Engineer: The target is an AAA domain-containing protein from Gammaproteobacteria, possibly just one domain of it, and the binder is a nanobody.

Target sequence: MRVWAVANQKGGVGKTTSSIALAGLLAEAGKRVVVVDLDPHGSMTSYFGYDPDSLEHSSYDLFLHKGNVPQDLPGQLLLGTSHERISLLPSSTALATLERQSPGQSGLGLVIAKSLAQLWQDFDYAVIDSPRCSGC

Starting nanobody: EVQLVESGGGLVQPGGSLRLSCVGSGRTLRRYDMGWYRQAPGQEPEFLARIAVSGRTTYADSVKGRFTISRDLAKSTVYLQMDYLKPEDTAVYYCNAYNRYSGAEAWGQGTQVTVSS

Modelled complex:
Amino acid sequence: MRVWAVANQKGGVGKTTSSIALAGLLAEAGKRVVVVDLDPHGSMTSYFGYDPDSLEHSSYDLFLHKGNVPQDLPGQLLLGTSHERISLLPSSTALATLERQSPGQSGLGLVIAKSLAQLWQDFDYAVIDSPRCSGC
Amino acid sequence: EVQLVESGGGLVQPGGSLRLSCVGSGRTLRRYDMGWYRQAPGQEPEFLARIAVSGRTTYADSVKGRFTISRDLAKSTVYLQMDYLKPEDTAVYYCNAYNRYSGAEAWGQGTQVTVSS
């Protein structure tokens, strides 16, 4: 599985649109894609028709285990989309608490890496919609 | 809970094709692994195919290359395309839904497929 992350250091629009477009191109090429929404605004999650304020379970859950991602949790959090080859790990507004509590904490990337390692048989690509970088 | 309704069964000639459908209630299939099983009289149930939430498919060796599982999550529907049917494929076909998060499982009531000349 190959992992692509899209980040916008200038805080402009286009980050989520670029991530969705990339996932769409990969899926049209026959690739299985997981899109990972880590932005507390949940624009990618909303694009696929889910409300990031009302989901019972989301990518936030991956961070609740002190860096130890439980077996099968990433697979349990997946949502299908209207595109048969695109699955979503949805955002939650609760993700904003991680940024305030631990700004620049390097362990957050490790949680995502461990989570994607559990999904390697299911997907060819992961496309990550990262949180906005304020003050960059 | 999830309710599943199969359709598309019937009588077909050897070498023929059928497409089974399984419609689930609401948008609930988006978190469910979906599968097809069959049972012939006097036999144990046989796993045929599964499509995970991720879209990854798994097939039993007995049907690989002849059967294709697919889905349309917007319609809450899962399909089983069955090609090159043989008399041994005669059975009641069941749709299954499994939620990996909760462990919840649901079954349809089945649809009869008969392969005979």

What is the site like?

Analyst: It spans helices, loops and a bit of strand, mixing acidic, polar and hydrophobic residues. Every structure and binding outcome here is a prediction from modeled complexes, not a measurement. Numbering is sequential along each chain, with no antibody scheme. The starting nanobody has no reliable pose.

Engineer: Is the variant with A52R in CDR2 and N99R in CDR3 a tighter or a looser binder than the start?

Analyst: Much tighter, as predicted. A defined pose appears, with R52 forming a salt bridge to target D122, and R99 lying against target Q76 and hydrogen bonding to its backbone. Arginine offers reach and charge that alanine and asparagine lack, though neither substitution can take sole credit. This variant becomes the parent, the design we build on.

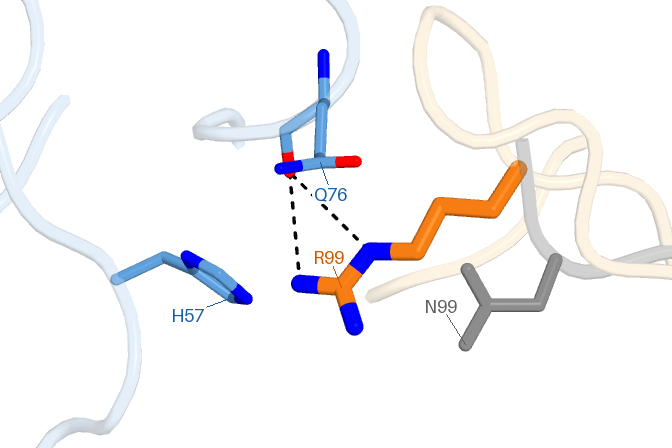
N99R beside target H57 and Q76, with the old side chain gray, the new one orange and target residues blue. Here and below, any dashes link polar atoms that lie close in one sampled model; the text counts only contacts that most of the models share.

Engineer: Say whether Y101I, in CDR3, raises binding.

Analyst: It does in the model, and it is kept. Tyrosine lay against target P70, D72, L73 and Q76, whereas isoleucine sits against H57, Q76 and L77. A compact, branched hydrophobe probably fits better here. The interface also shifts, and binder R56 gains a salt bridge to target D122.

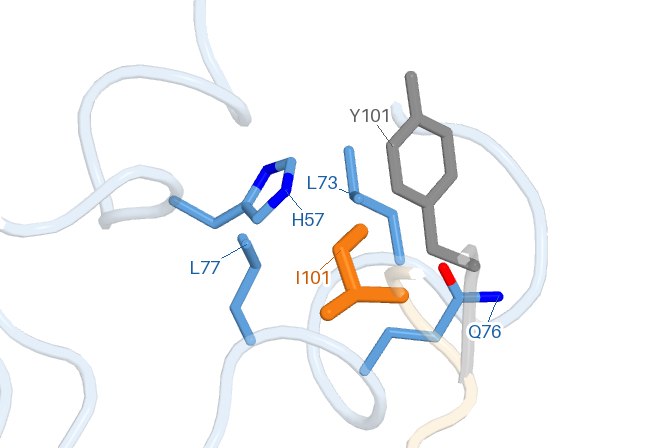
Y101I near target H57, L73, Q76 and L77, with the old binder laid onto the new pose.

Engineer: I101T would impair recognition of the target. True?

Analyst: True, predicted recognition suffers badly, and no reliable pose remains. Threonine is branched too, but smaller and polar, so it probably cannot replace isoleucine's packing against target H57, Q76 and L77.

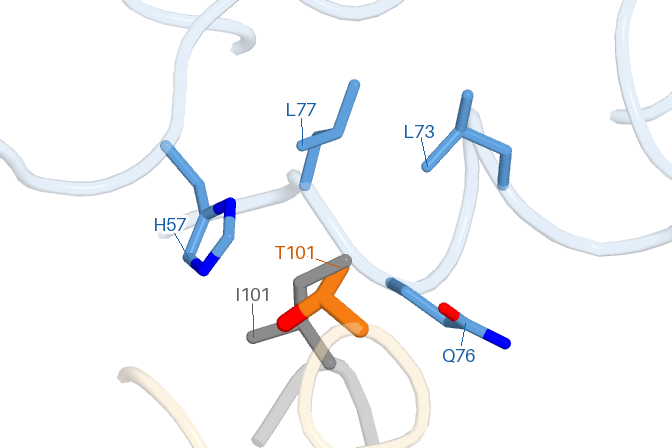
I101T with target H57, L73, Q76 and L77.

Engineer: What would you expect from R31F in CDR1 together with R100I in CDR3?

Analyst: Expect much weaker binding, with no settled pose. R31 only grazes target Y50 and L79, while R100 makes a salt bridge to target D72, hydrogen bonds to the G75 backbone and rests on Q76. Isoleucine cannot form those polar bonds, but the added phenylalanine could equally be the trouble.

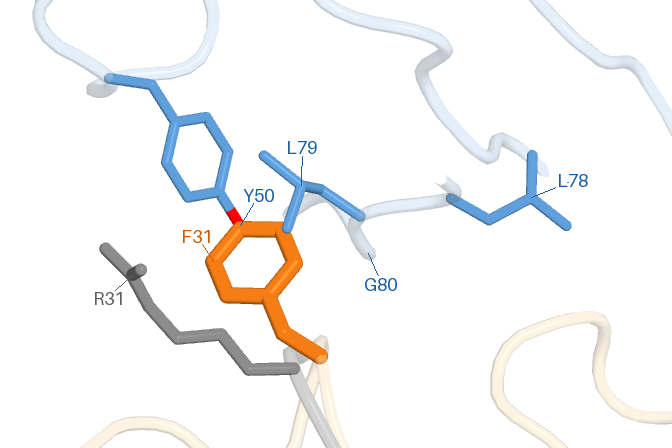
R31F near target Y50, L78, L79 and G80, with the variant laid onto the earlier pose.

Engineer: Does pairing R27S in CDR1 with R52Y do anything to binding?

Analyst: Yes, it weakens predicted binding. R27 loses its hydrogen bond to the backbone of target G49. R52, by now only brushing target D72, becomes a tyrosine with no lasting contact. Binder S54 also loses its hydrogen bond to target D122. This pair alone cannot show which substitution matters.

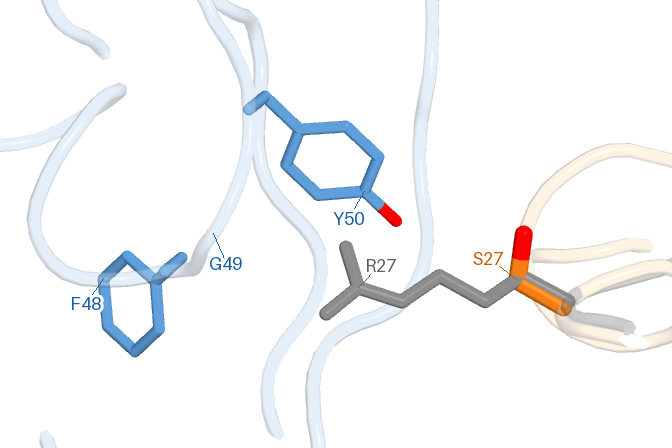
R27S beside target F48, G49 and Y50.

Engineer: Which direction does binding move with S54N, in CDR2?

Analyst: Sharply downward in the prediction, and the pose becomes uncertain. Serine hydrogen bonds to target D122 and nestles against D122 and F123. Asparagine's longer amide may be unable to reproduce that bond while bringing little hydrophobic surface in exchange.

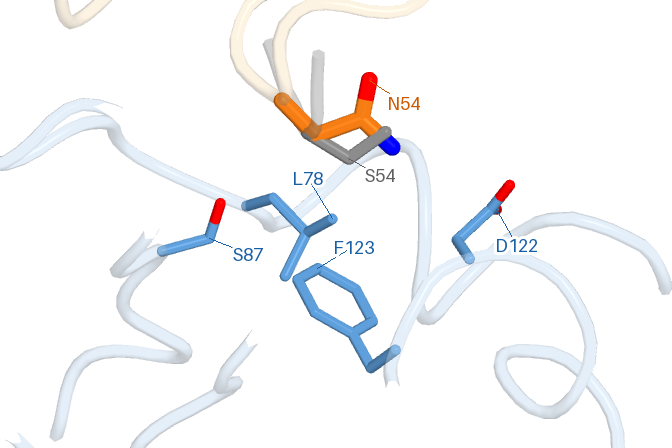
S54N with target L78, S87, D122 and F123.

Engineer: Is R27S alone tighter or looser than the parent?

Analyst: Neither; predicted affinity about matches. The bond to target G49 goes, but binder R30 picks up hydrogen bonds to target Y50 and the F48 backbone, perhaps compensating. That points to R52Y as the likely cost in the earlier pair. The parent stays.

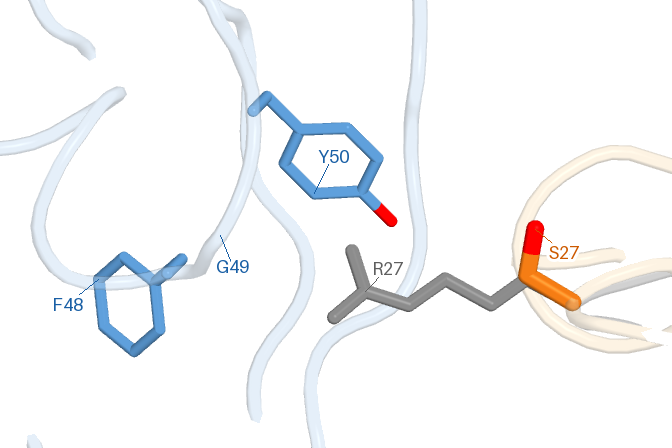
R27S on its own, near target F48, G49 and Y50.

Engineer: Say whether R30K in CDR1 plus I101L raises binding.

Analyst: It doesn't; predicted binding drops steeply, and the model finds no dependable pose. R30 makes a backbone-to-backbone hydrogen bond with target G80 and lies along G80, T81 and S82. Lysine could in principle keep that bond, while leucine branches differently from isoleucine and may fit poorly against target H57, Q76 and L77. I suspect I101L, but it is not isolated.

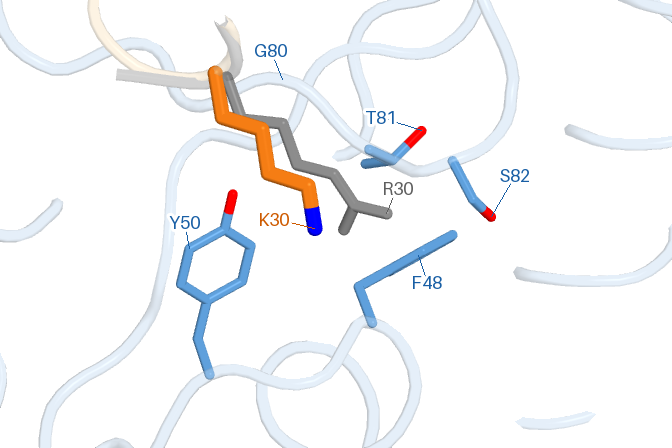
R30K with target F48, Y50, G80, T81 and S82.

Engineer: S54Y with S102E in CDR3 would impair recognition. True?

Analyst: Not true; predicted recognition improves greatly. Tyrosine gives up serine's hydrogen bond but spreads over target G75, L78, L119, D122 and F123, a largely hydrophobic patch suited to a ring. S102 had no lasting contact, and E102 only skims target H57. Binder R99 also gains hydrogen bonds to the target backbone at Q76 and L78. The ring is the more obvious explanation, though the substitutions come together. Both enter the new parent.

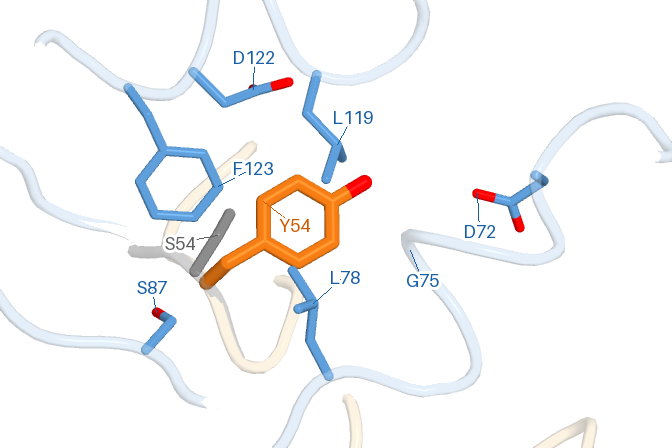
S54Y among target G75, L78, L119, D122 and F123.

Engineer: What would you expect from R27K?

Analyst: Expect roughly unchanged binding. In this parent R27 merely brushes target F48 and G49, so little is lost when lysine makes no stable contact. It isn't kept.

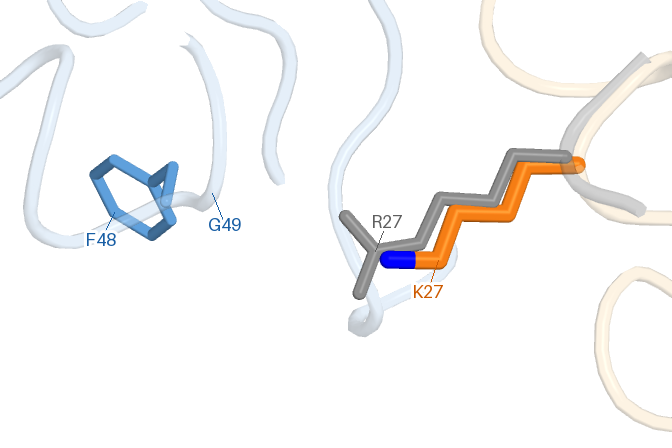
R27K near target F48 and G49.

Engineer: Does R27E do anything to binding at all?

Analyst: Not really, it's predicted to be neutral and is not adopted. Glutamate also stays clear of the target, and binder R30 again shifts toward target F48 and Y50. Tolerating a charge reversal suggests position 27 is peripheral.

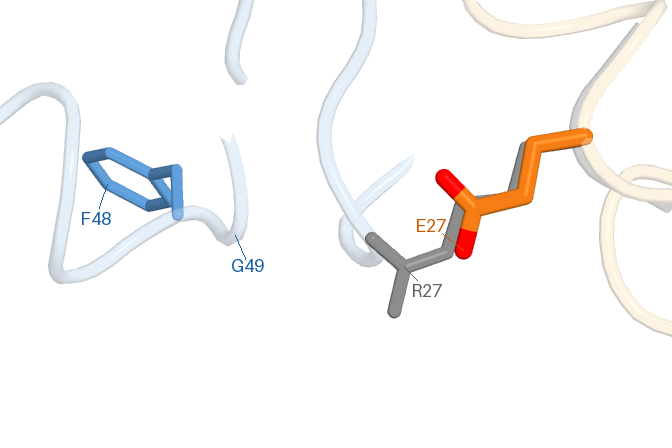
R27E near target F48 and G49.

Engineer: Which direction does binding move with R52S and I101E?

Analyst: Far downward, by prediction, leaving no trustworthy pose. Serine cannot keep the salt bridge R52 now makes with target D72. Glutamate puts a charge where I101 packs against target H57, Q76 and L77 and hydrogen bonds through backbone to H57 and Q76. Either change could be costly.

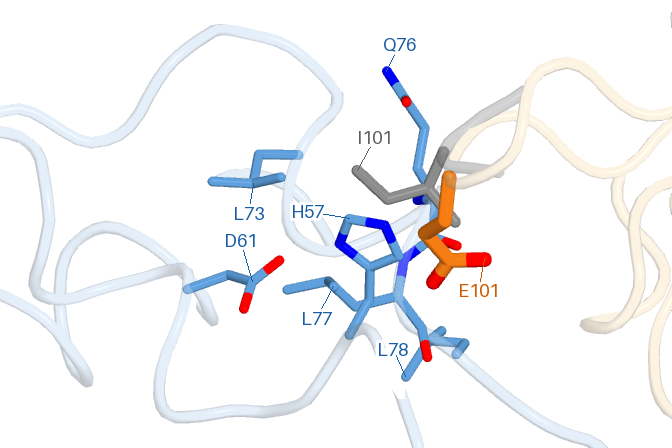
I101E near target H57, D61, L73, Q76 and L77, with the variant laid onto the earlier pose.

Engineer: Is the R27K and Y54F variant tighter or looser?

Analyst: Neither; modeled affinity is about the parent's, so the parent stands. K27 again has no lasting contact, and phenylalanine covers the same target residues as tyrosine. Since R27K alone is neutral, the hydroxyl of Y54 looks dispensable.

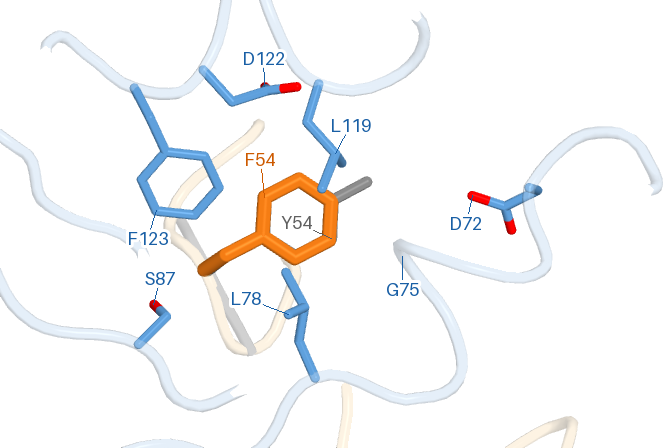
Y54F among target G75, L78, L119, D122 and F123.

Engineer: Say whether R99I with R100N raises binding.

Analyst: It doesn't; it lowers predicted binding greatly. R99 hydrogen bonds to the backbone of target Q76 and L78, which an isoleucine side chain cannot do, and I99 loses steady contact. N100 still rests on Q76, as R100 did. Binder E102 also ends up near the like-charged target E56. Losing R99 is the likelier cause, though unproven.

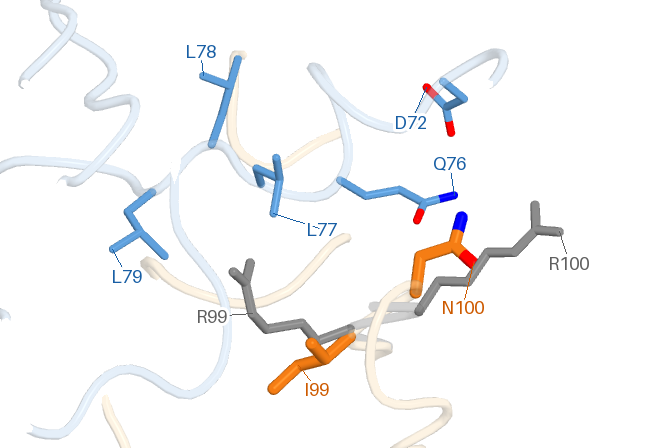
R99I and R100N with target D72, Q76, L77, L78 and L79.

Engineer: I101Y would impair recognition. True?

Analyst: True, and the predicted loss is large. Tyrosine keeps the packing on target H57, Q76 and L77 and reaches D61 and L73 too, but the backbone hydrogen bond to H57 goes, and binder E102 nears target E56. The bulkier ring probably displaces the loop, so touching more need not mean fitting better.

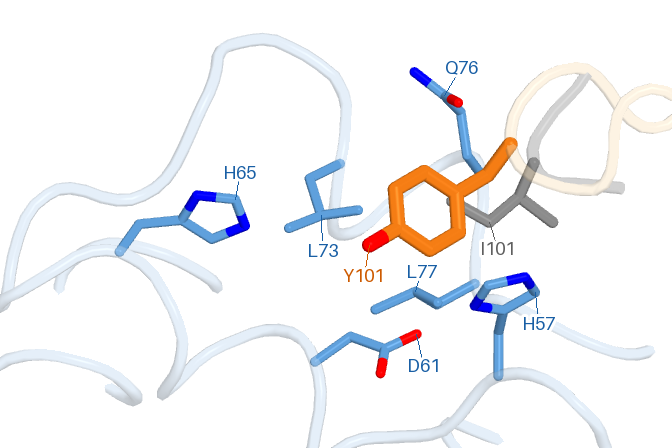
I101Y with target H57, D61, L73, Q76 and L77.

Engineer: What would you expect from Y54W with E102R?

Analyst: Expect much weaker binding. Tryptophan gains a hydrogen bond to target D122 and keeps most of tyrosine's packing, but loses L119. Position 102 goes from skimming target H57 to skimming L79. The ring may be too large, or the charge reversal may matter; the contacts don't settle it.

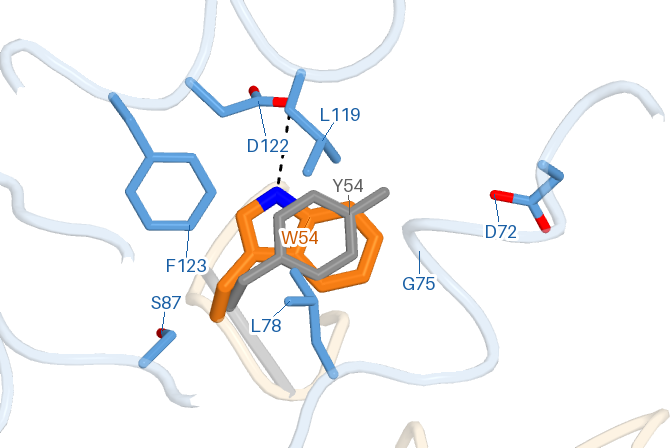
Y54W among target G75, L78, L119, D122 and F123.

Engineer: Does R30Y with R100G do anything to binding?

Analyst: Not really; the prediction is about level, and neither is kept. Y30 preserves the backbone bond to target G80 and the packing along G80, T81 and S82, while G100 only grazes target Q76. Binder R99 loses its hydrogen bonds and I101 its bond to target H57, but binder R27 gains bonds to target G49 and Y50, which may offset that.

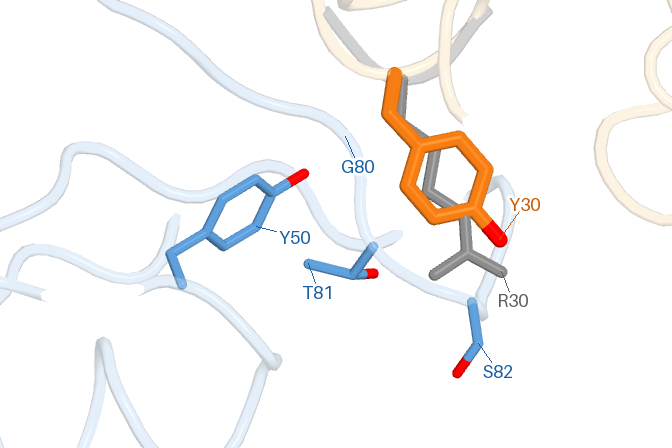
R30Y with target Y50, G80, T81 and S82.

Engineer: Which direction does binding move with V53G, in CDR2?

Analyst: Steeply downward in the model, with no clear pose. Valine packs against target L79. Glycine removes that hydrophobic contact and may also loosen the loop carrying R52 and Y54.

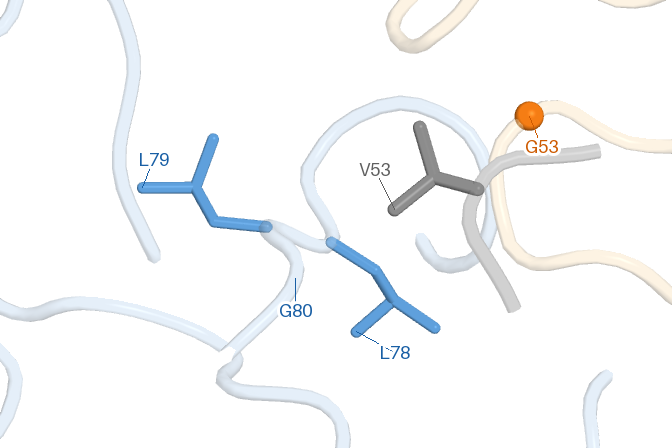
V53G beside target L78, L79 and G80.

Engineer: Which design comes out best overall?

Analyst: The parent carrying A52R, S54Y, N99R, Y101I and S102E. It is predicted to bind far better than the start, with a confidently modeled interface.

Its sequence: EVQLVESGGGLVQPGGSLRLSCVGSGRTLRRYDMGWYRQAPGQEPEFLARIRVYGRTTYADSVKGRFTISRDLAKSTVYLQMDYLKPEDTAVYYCNAYRRIEGAEAWGQGTQVTVSS

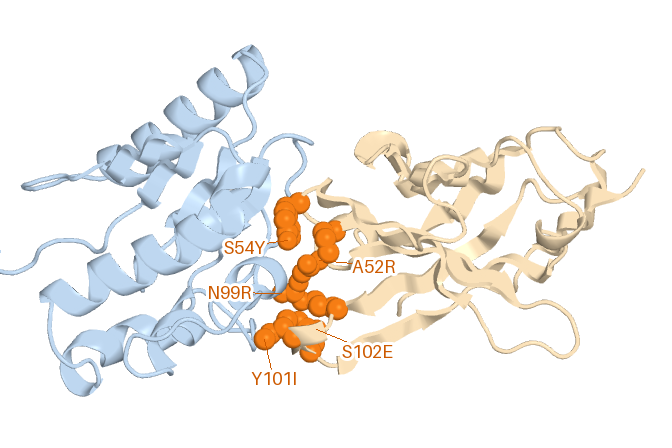
The whole final complex, with the target pale blue, the binder pale orange and side chains that differ from the start as orange spheres.

Engineer: So what does this target want from a binder?

Analyst: The predictions favor hydrophobic side chains of the right shape, flanked by arginines. That means isoleucine at binder position 101 against target H57, Q76 and L77, valine at 53 against L79, and tyrosine or phenylalanine at 54 over L78, L119 and F123. Binder R52 and R56 pair with target D72 and D122, and R99 bonds to the target backbone, although one variant offsets losing those bonds.

Position 30 holds target G80 through its backbone and accepts tyrosine alongside glycine at 100. Position 27 tolerates serine, lysine and glutamate.

The predictions argue against threonine or tyrosine at 101, glycine at 53, asparagine at 54 and probably tyrosine at 52. Leucine or glutamate at 101, serine at 52, tryptophan at 54 and isoleucine at 99 are suspect too, but each appears only alongside another substitution.